Mutating a minibinder against the molecular chaperone Tir

The target was the molecular chaperone Tir from Verrucomicrobiota, or possibly one domain of it. Its site comprised an exposed strand edge and neighboring strands, loops and helices. All structures and binding effects here were computed, and only experiments could confirm them.

Target sequence: METLKQYLATLKNTLGLDKLELNDDNQTYLLFDDIILVQITYKDDDSVELLAKLGVVDADNEALYQRIMEANLFWNGTEGAILSMDPVSQSIELVRRELMPDIPDYKFFEKRIESFVNVAEHWIKTIAEESGSEANAAVGMQI

Starting binder, 73 residues: MTMRELLEANLPGTFELLGETPRYQIWRWIDPDGRRHIVQAPAIPEMRDGELVARLVPFIPPEEDVARVPRNR

Structure prediction before any mutation:
Amino acid sequence: METLKQYLATLKNTLGLDKLELNDDNQTYLLFDDIILVQITYKDDDSVELLAKLGVVDADNEALYQRIMEANLFWNGTEGAILSMDPVSQSIELVRRELMPDIPDYKFFEKRIESFVNVAEHWIKTIAEESGSEANAAVGMQI
Amino acid sequence: MTMRELLEANLPGTFELLGETPRYQIWRWIDPDGRRHIVQAPAIPEMRDGELVARLVPFIPPEEDVARVPRNR
Repeated sequence: METLKQYLATLKNTLGLDKLELNDDNQTYLLFDDIILVQITYKDDDSVELLAKLGVVDADNEALYQRIMEANLFWNGTEGAILSMDPVSQSIELVRRELMPDIPDYKFFEKRIESFVNVAEHWIKTIAEESGSEANAAVGMQI
Repeated sequence: MTMRELLEANLPGTFELLGETPRYQIWRWIDPDGRRHIVQAPAIPEMRDGELVARLVPFIPPEEDVARVPRNR
């Protein structure tokens, strides 16, 4: 926990933020461009978890779910994160969990955050293009 | 019915839109006690058995826990 607190303090200063610290639930949040909300959680096994919710997709969008499964294969489309679906909300979620010892210094932590946000942004756009276009086409015309 | 109307019907207080994508929106929610929250809600509202909110919008951190970052591109 102390290493993550130090990384967050350094990130706060690097980004010019007023505050970035774990709350009573060991969580903090970054909101990039007022559109990408990233939850950072410290876990009891000395790991850090990054989570972003990328948008709701219909459960019958088989093509999009196949692309998600393919992207997870060897992390080729996720840069070390995992794409999943929350069955309660049907929201597609990006998650990365990593033991703190596997993040040896602040520079590695900063790159983890940057990589995660870039992947989230890419998939937000991909999900919007696939689900919106195909869903509308299926309703209005058979494609 | 707009997403604002659905949020206002299910969460007492006021809402300010901060940002949006085609699939979801980011709002500031000020509850009746004056507490500020960040809410991530789907861009297309959906009612399920008269319930939208608690089951479909699980991301409602207090604003004090959220650091807002403009990204340089």

Binder residues D65, A67 and V69 paired backbone to backbone with target Y29, L31 and D33. Nearby, binder Y24 and I26 gathered around target I35. Below, target residues are labeled as such, and all others belong to the binder. Each variant was made from, and compared with, the best design so far.

The first variant combined G19N and F59Y. G19 had grazed target D34 and I35, while F59 lay against target Y29, L37, Q39, L51 and K53. Predicted binding was far weaker, and no reliable complex emerged. The added hydroxyl or the larger residue at 19 may have lacked room.

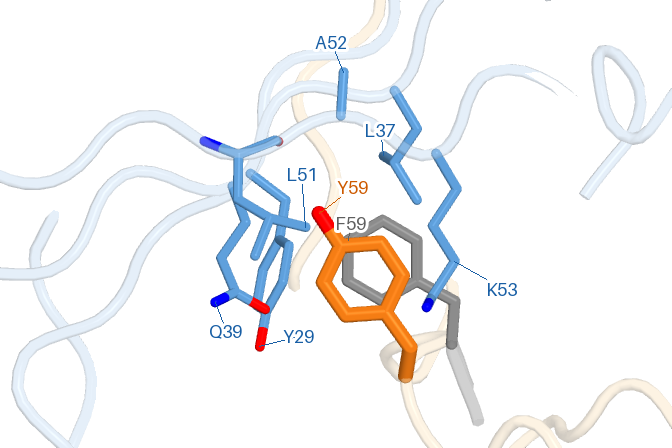
F59Y near target Y29, L37 and K53, with the old side chain gray, the new one orange and target residues blue. Throughout, dashed lines are the polar contacts of just the one model drawn; the text follows the consensus of the predictions, so the two can differ.

Next came L18F and I26V, on neighboring strands. L18 had touched target D34, and I26 target L31, D34 and I35. The pair was expected to hurt greatly. The binder could not be placed with confidence, so contacts offered no explanation.

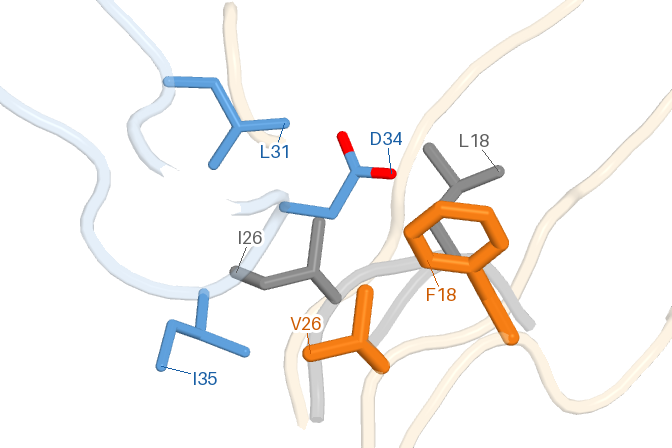
I26V and L18F laid onto the earlier pose, beside target L31, D34 and I35.

M3L changed a helix residue with no lasting target contact, and P70R a loop residue that brushed target D33. Predicted binding was stronger, and both mutations were kept. R70 formed a salt bridge with target D34, while L3 stayed off the interface. A positive charge beside this acidic loop was the likelier source of the gain.

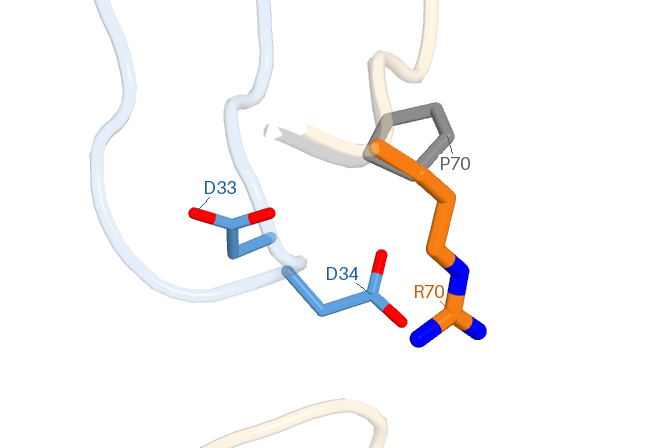
P70R beside target D33 and D34.

Q40H was paired with R68K. Q40 had hydrogen-bonded to the backbone of target K53, and R68 had lain on target L31 while forming a salt bridge with target D34. Predicted binding hardly changed, and neither was kept. H40 retained the bond and added packing on target K53, whereas K68 lost the bridge. These effects may have canceled.

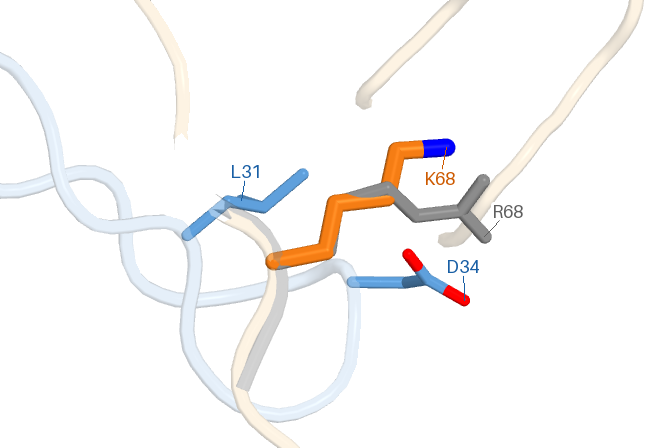
R68K beside target L31 and D34.

L18P and Y24E altered two strands. L18 had rested on target D34, and Y24 on target I35, L54 and I124, with a hydrogen bond to the backbone of target I35. The mutations were predicted to weaken binding sharply. Those contacts vanished, as did the bond from R23 to target V56. A carboxylate probably suited this hydrophobic patch poorly, and proline may have distorted its strand.

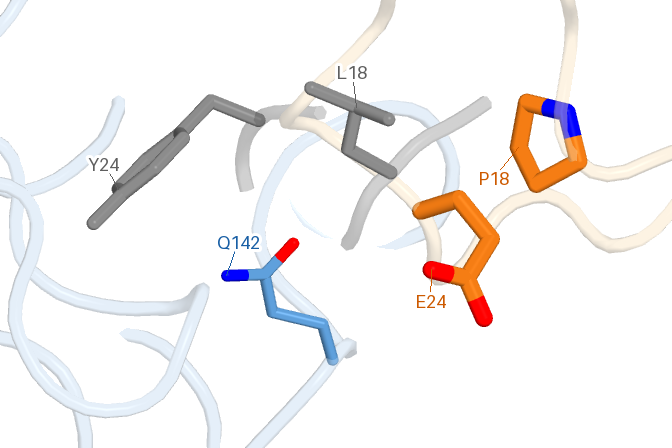
Y24E and L18P near target Q142, with the old binder laid onto the new pose.

I26T replaced the side chain lying on target L31, D34 and I35, and E64Q changed a loop residue whose backbone bonded to target K19. This variant was expected to hurt. Q64 kept its bond, but T26 gave up target I35 and bonded to the backbone of target D34, while Q40 switched partners from target K53 to I35. A new hydrogen bond apparently did not repay the lost nonpolar packing.

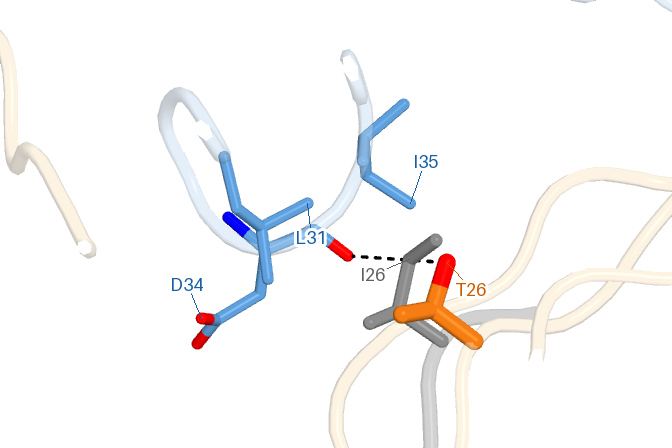
I26T among target L31, D34 and I35.

Another variant carried D65S and R73L. D65 had hydrogen-bonded to target N23 and, through its backbone, to target T28 and Y29. The terminal R73 only skimmed target D33. Predicted binding became much weaker, with no dependable placement. Serine may have been too short to secure the start of the strand pairing, though losing a positive charge near the acidic loop could also have mattered.

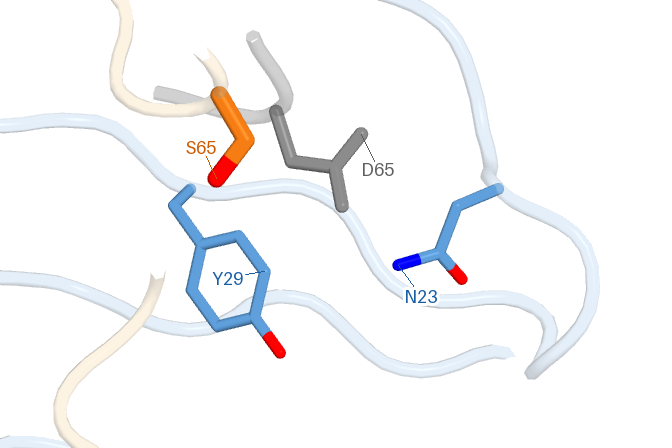
D65S beside target N23 and Y29.

L18F, at the contact with target D34, was then combined with A67L. A67 had faced target L17 from within the paired strand. Together they were expected to hurt severely, and no trustworthy complex resulted. Leucine may have pried the backbones apart, but L18F could equally have been responsible.

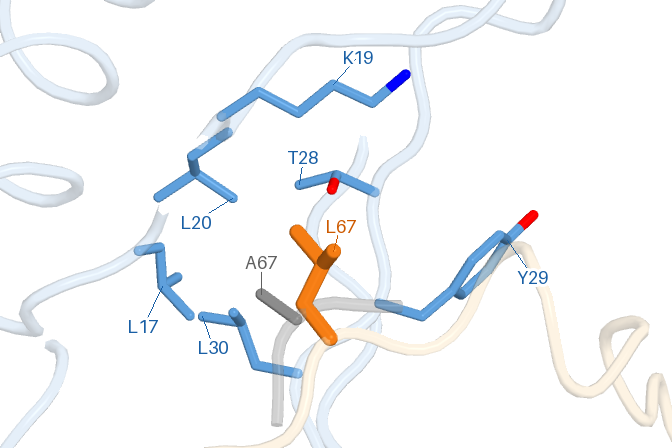
A67L near target L17, L20 and L30.

E20F changed a strand residue at the fringe of target I35, and F59L removed the ring lying across target Y29, L37 and their neighbors. Predicted binding was far weaker, and the binder's position was uncertain. Alongside F59Y, this suggested a close fit for phenylalanine, although neither mutation was tested alone.

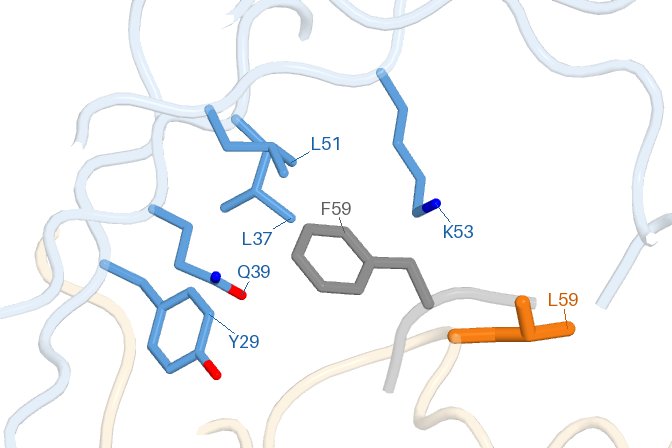
F59L among target Y29, L37, Q39, L51 and K53.

G19P and R68M revisited the glycine near target D34 and I35 and the arginine bridging to target D34. They were predicted to weaken binding greatly. M68 still lay on target L31 but made no salt bridge, T21 left target I124, and Y24 lost its hydrogen bond. Since the R68K variant had tolerated losing that bridge, strand distortion by proline seemed the likelier cause.

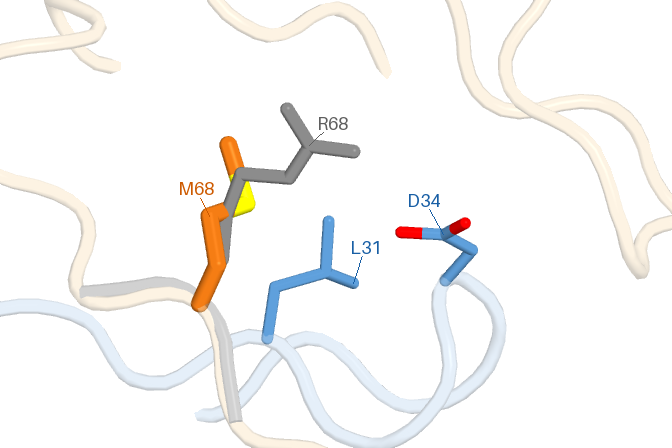
R68M beside target L31 and D34.

P61V and E64A followed. P61 had contacted target Y29 and L37, and the backbone of E64 had bonded to target K19. The pair was expected to help and was carried forward. V61 touched only target Y29, A64 kept the backbone bond, and F59 and D65 lost contact with target Q39 and T28, respectively. The contacts did not explain the gain.

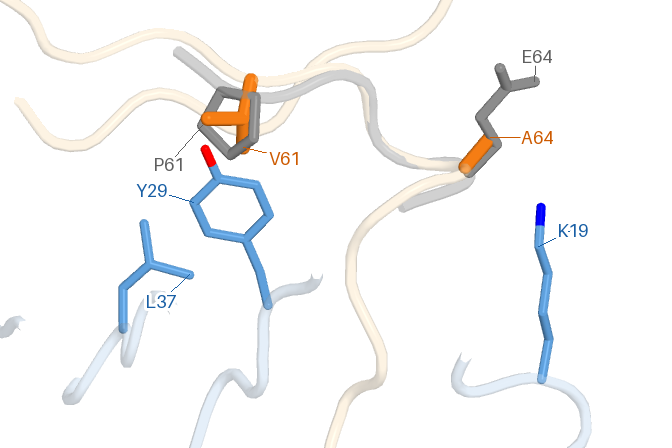
P61V and E64A near target K19, Y29 and L37.

R23K and D33E preserved charge in two binder loops. R23 had bonded to the backbone of target V56 and touched target A128, while the binder's D33 had no persistent contact. Predicted binding stayed about level, and neither was adopted. K23 bonded to target S131 and lay against target I127 and A128, perhaps offsetting the lost bond and another from R55 to target Q90.

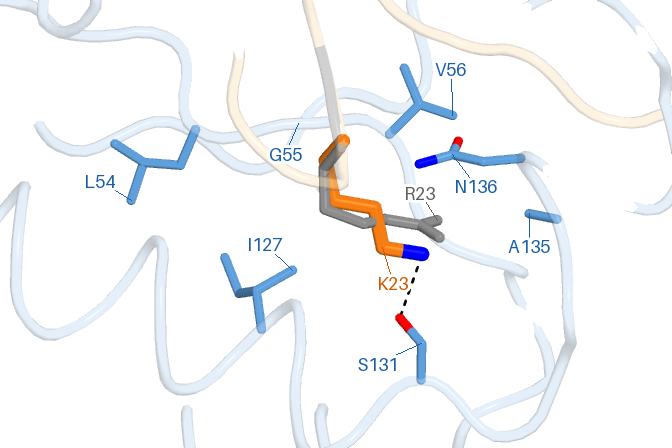
R23K near target V56, I127 and S131.

E20W and T21M enlarged adjacent strand residues. E20 had scarcely reached target I35, whereas T21 sat on target I35 and I124. The variant was expected to make little difference and was set aside. Both new residues kept the same partners, so the extra bulk apparently found little to grip.

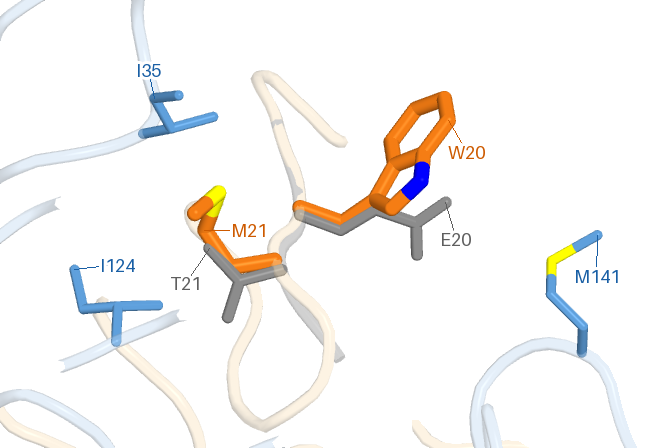
T21M and E20W near target I35, I124 and M141.

I26V, over target L31, D34 and I35, was next joined by V69T. The side chain of V69 had met target L15, L17 and F32. Predicted binding was essentially unchanged, so the best design so far stood. V26 held its contacts, pointing to L18F as the likelier problem in their earlier pairing. T69 lost target L15 and L17 but kept the backbone pairing, and new packing of R71 on target E121 may have compensated.

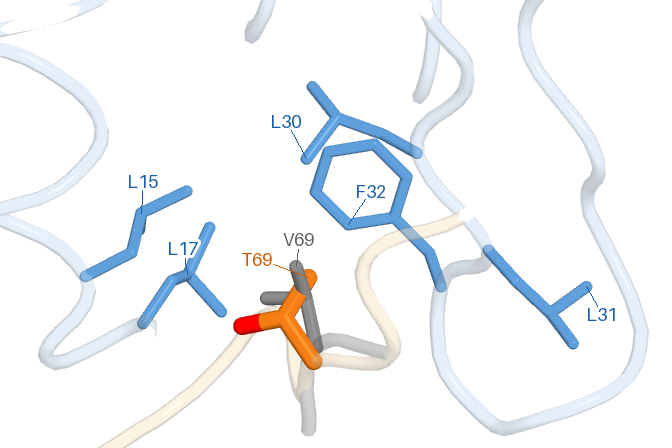
V69T near target L15, L17 and F32.

I26P changed that same strand position, together with R71D. R71 had lain on target F32, D33 and V117 and formed salt bridges with target D33 and E121. Much weaker binding was predicted. The binder shifted, D71 made no stable contact, and T21 and P22 lost their packing, though P26 kept its partners. Repulsion between acidic residues was a plausible cause, possibly compounded by proline in a strand.

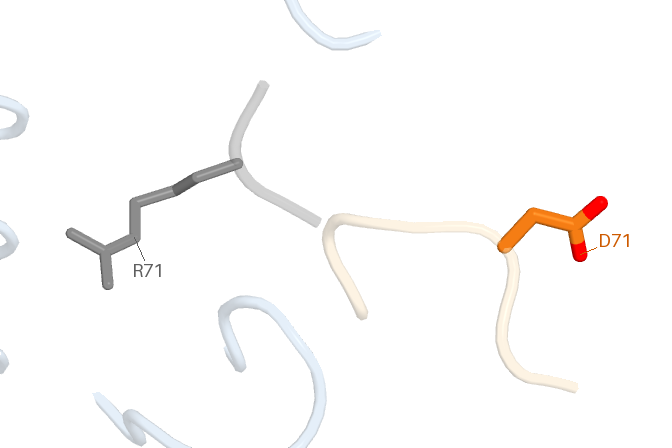
R71D, with the old binder laid onto the new pose and no target residue close enough to draw.

P42S and V69I altered strand residues that had touched, respectively, target V56 and target L15, L17 and F32. They were predicted to strengthen binding, and both were retained. Each kept its contacts, and I69 also reached target L30. Elsewhere, I44 gained target Q90, V57 gained target V56, and D65 regained target T28, while R55 lost its bond to target Q90. Isoleucine probably filled the hydrophobic pocket better, and serine may have let its strand settle.

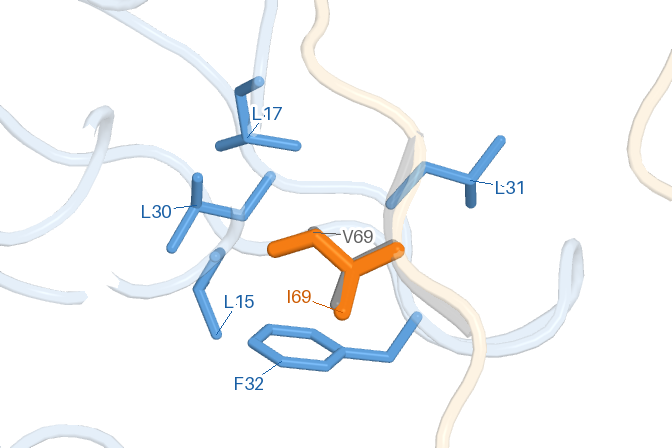
V69I among target L15, L17, L30 and F32.

L3K changed a helix residue outside the interface, and I26L moved the branch point of the side chain on target L31, D34 and I35. Predicted binding was weaker. L26 kept those partners, K3 touched target I143, and R55 regained target Q90, so the contacts gave no clear reason. The strand may have preferred a beta-branched residue, or lysine may have unsettled the helix.

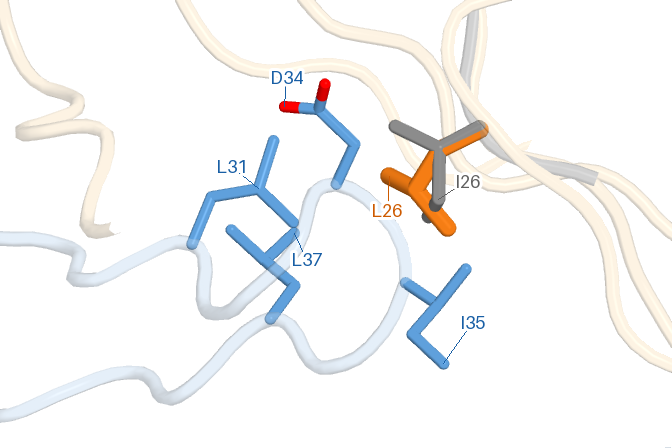
I26L among target L31, D34, I35 and L37.

The best design overall carried M3L, P42S, P61V, E64A, V69I and P70R, and its predicted binding was far stronger than at the start, with a confidently modelled interface.

Final binder: MTLRELLEANLPGTFELLGETPRYQIWRWIDPDGRRHIVQASAIPEMRDGELVARLVPFIVPEADVARIRRNR

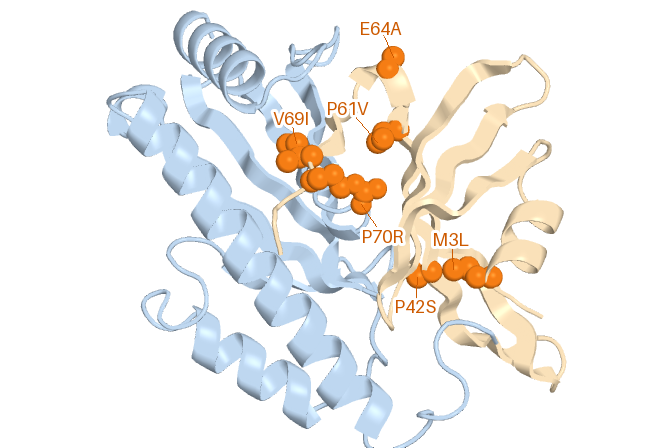
The final complex, with the target pale blue, the binder pale orange and mutated side chains as orange spheres.

The predictions favored a binder whose residues 65 to 69 paired with the target's strand edge, with aspartate at 65, a small residue at 67 and isoleucine at 69 reaching target L30. Arginines at 70 and 71 complemented target D33, D34 and E121. The hydrophobic surface suited tyrosine at 24, a nonpolar beta-branched residue at 26 and phenylalanine at 59. Valine at 61 and alanine at 64 were favored together, while positions 21, 23 and 40 tolerated the alternatives tried.

The predictions argued against proline at 18, 19 or 26, acidic residues at 24 or 71, and extra bulk at 18 or 67. Because the mutations came in pairs, each preference at a single position remained an inference.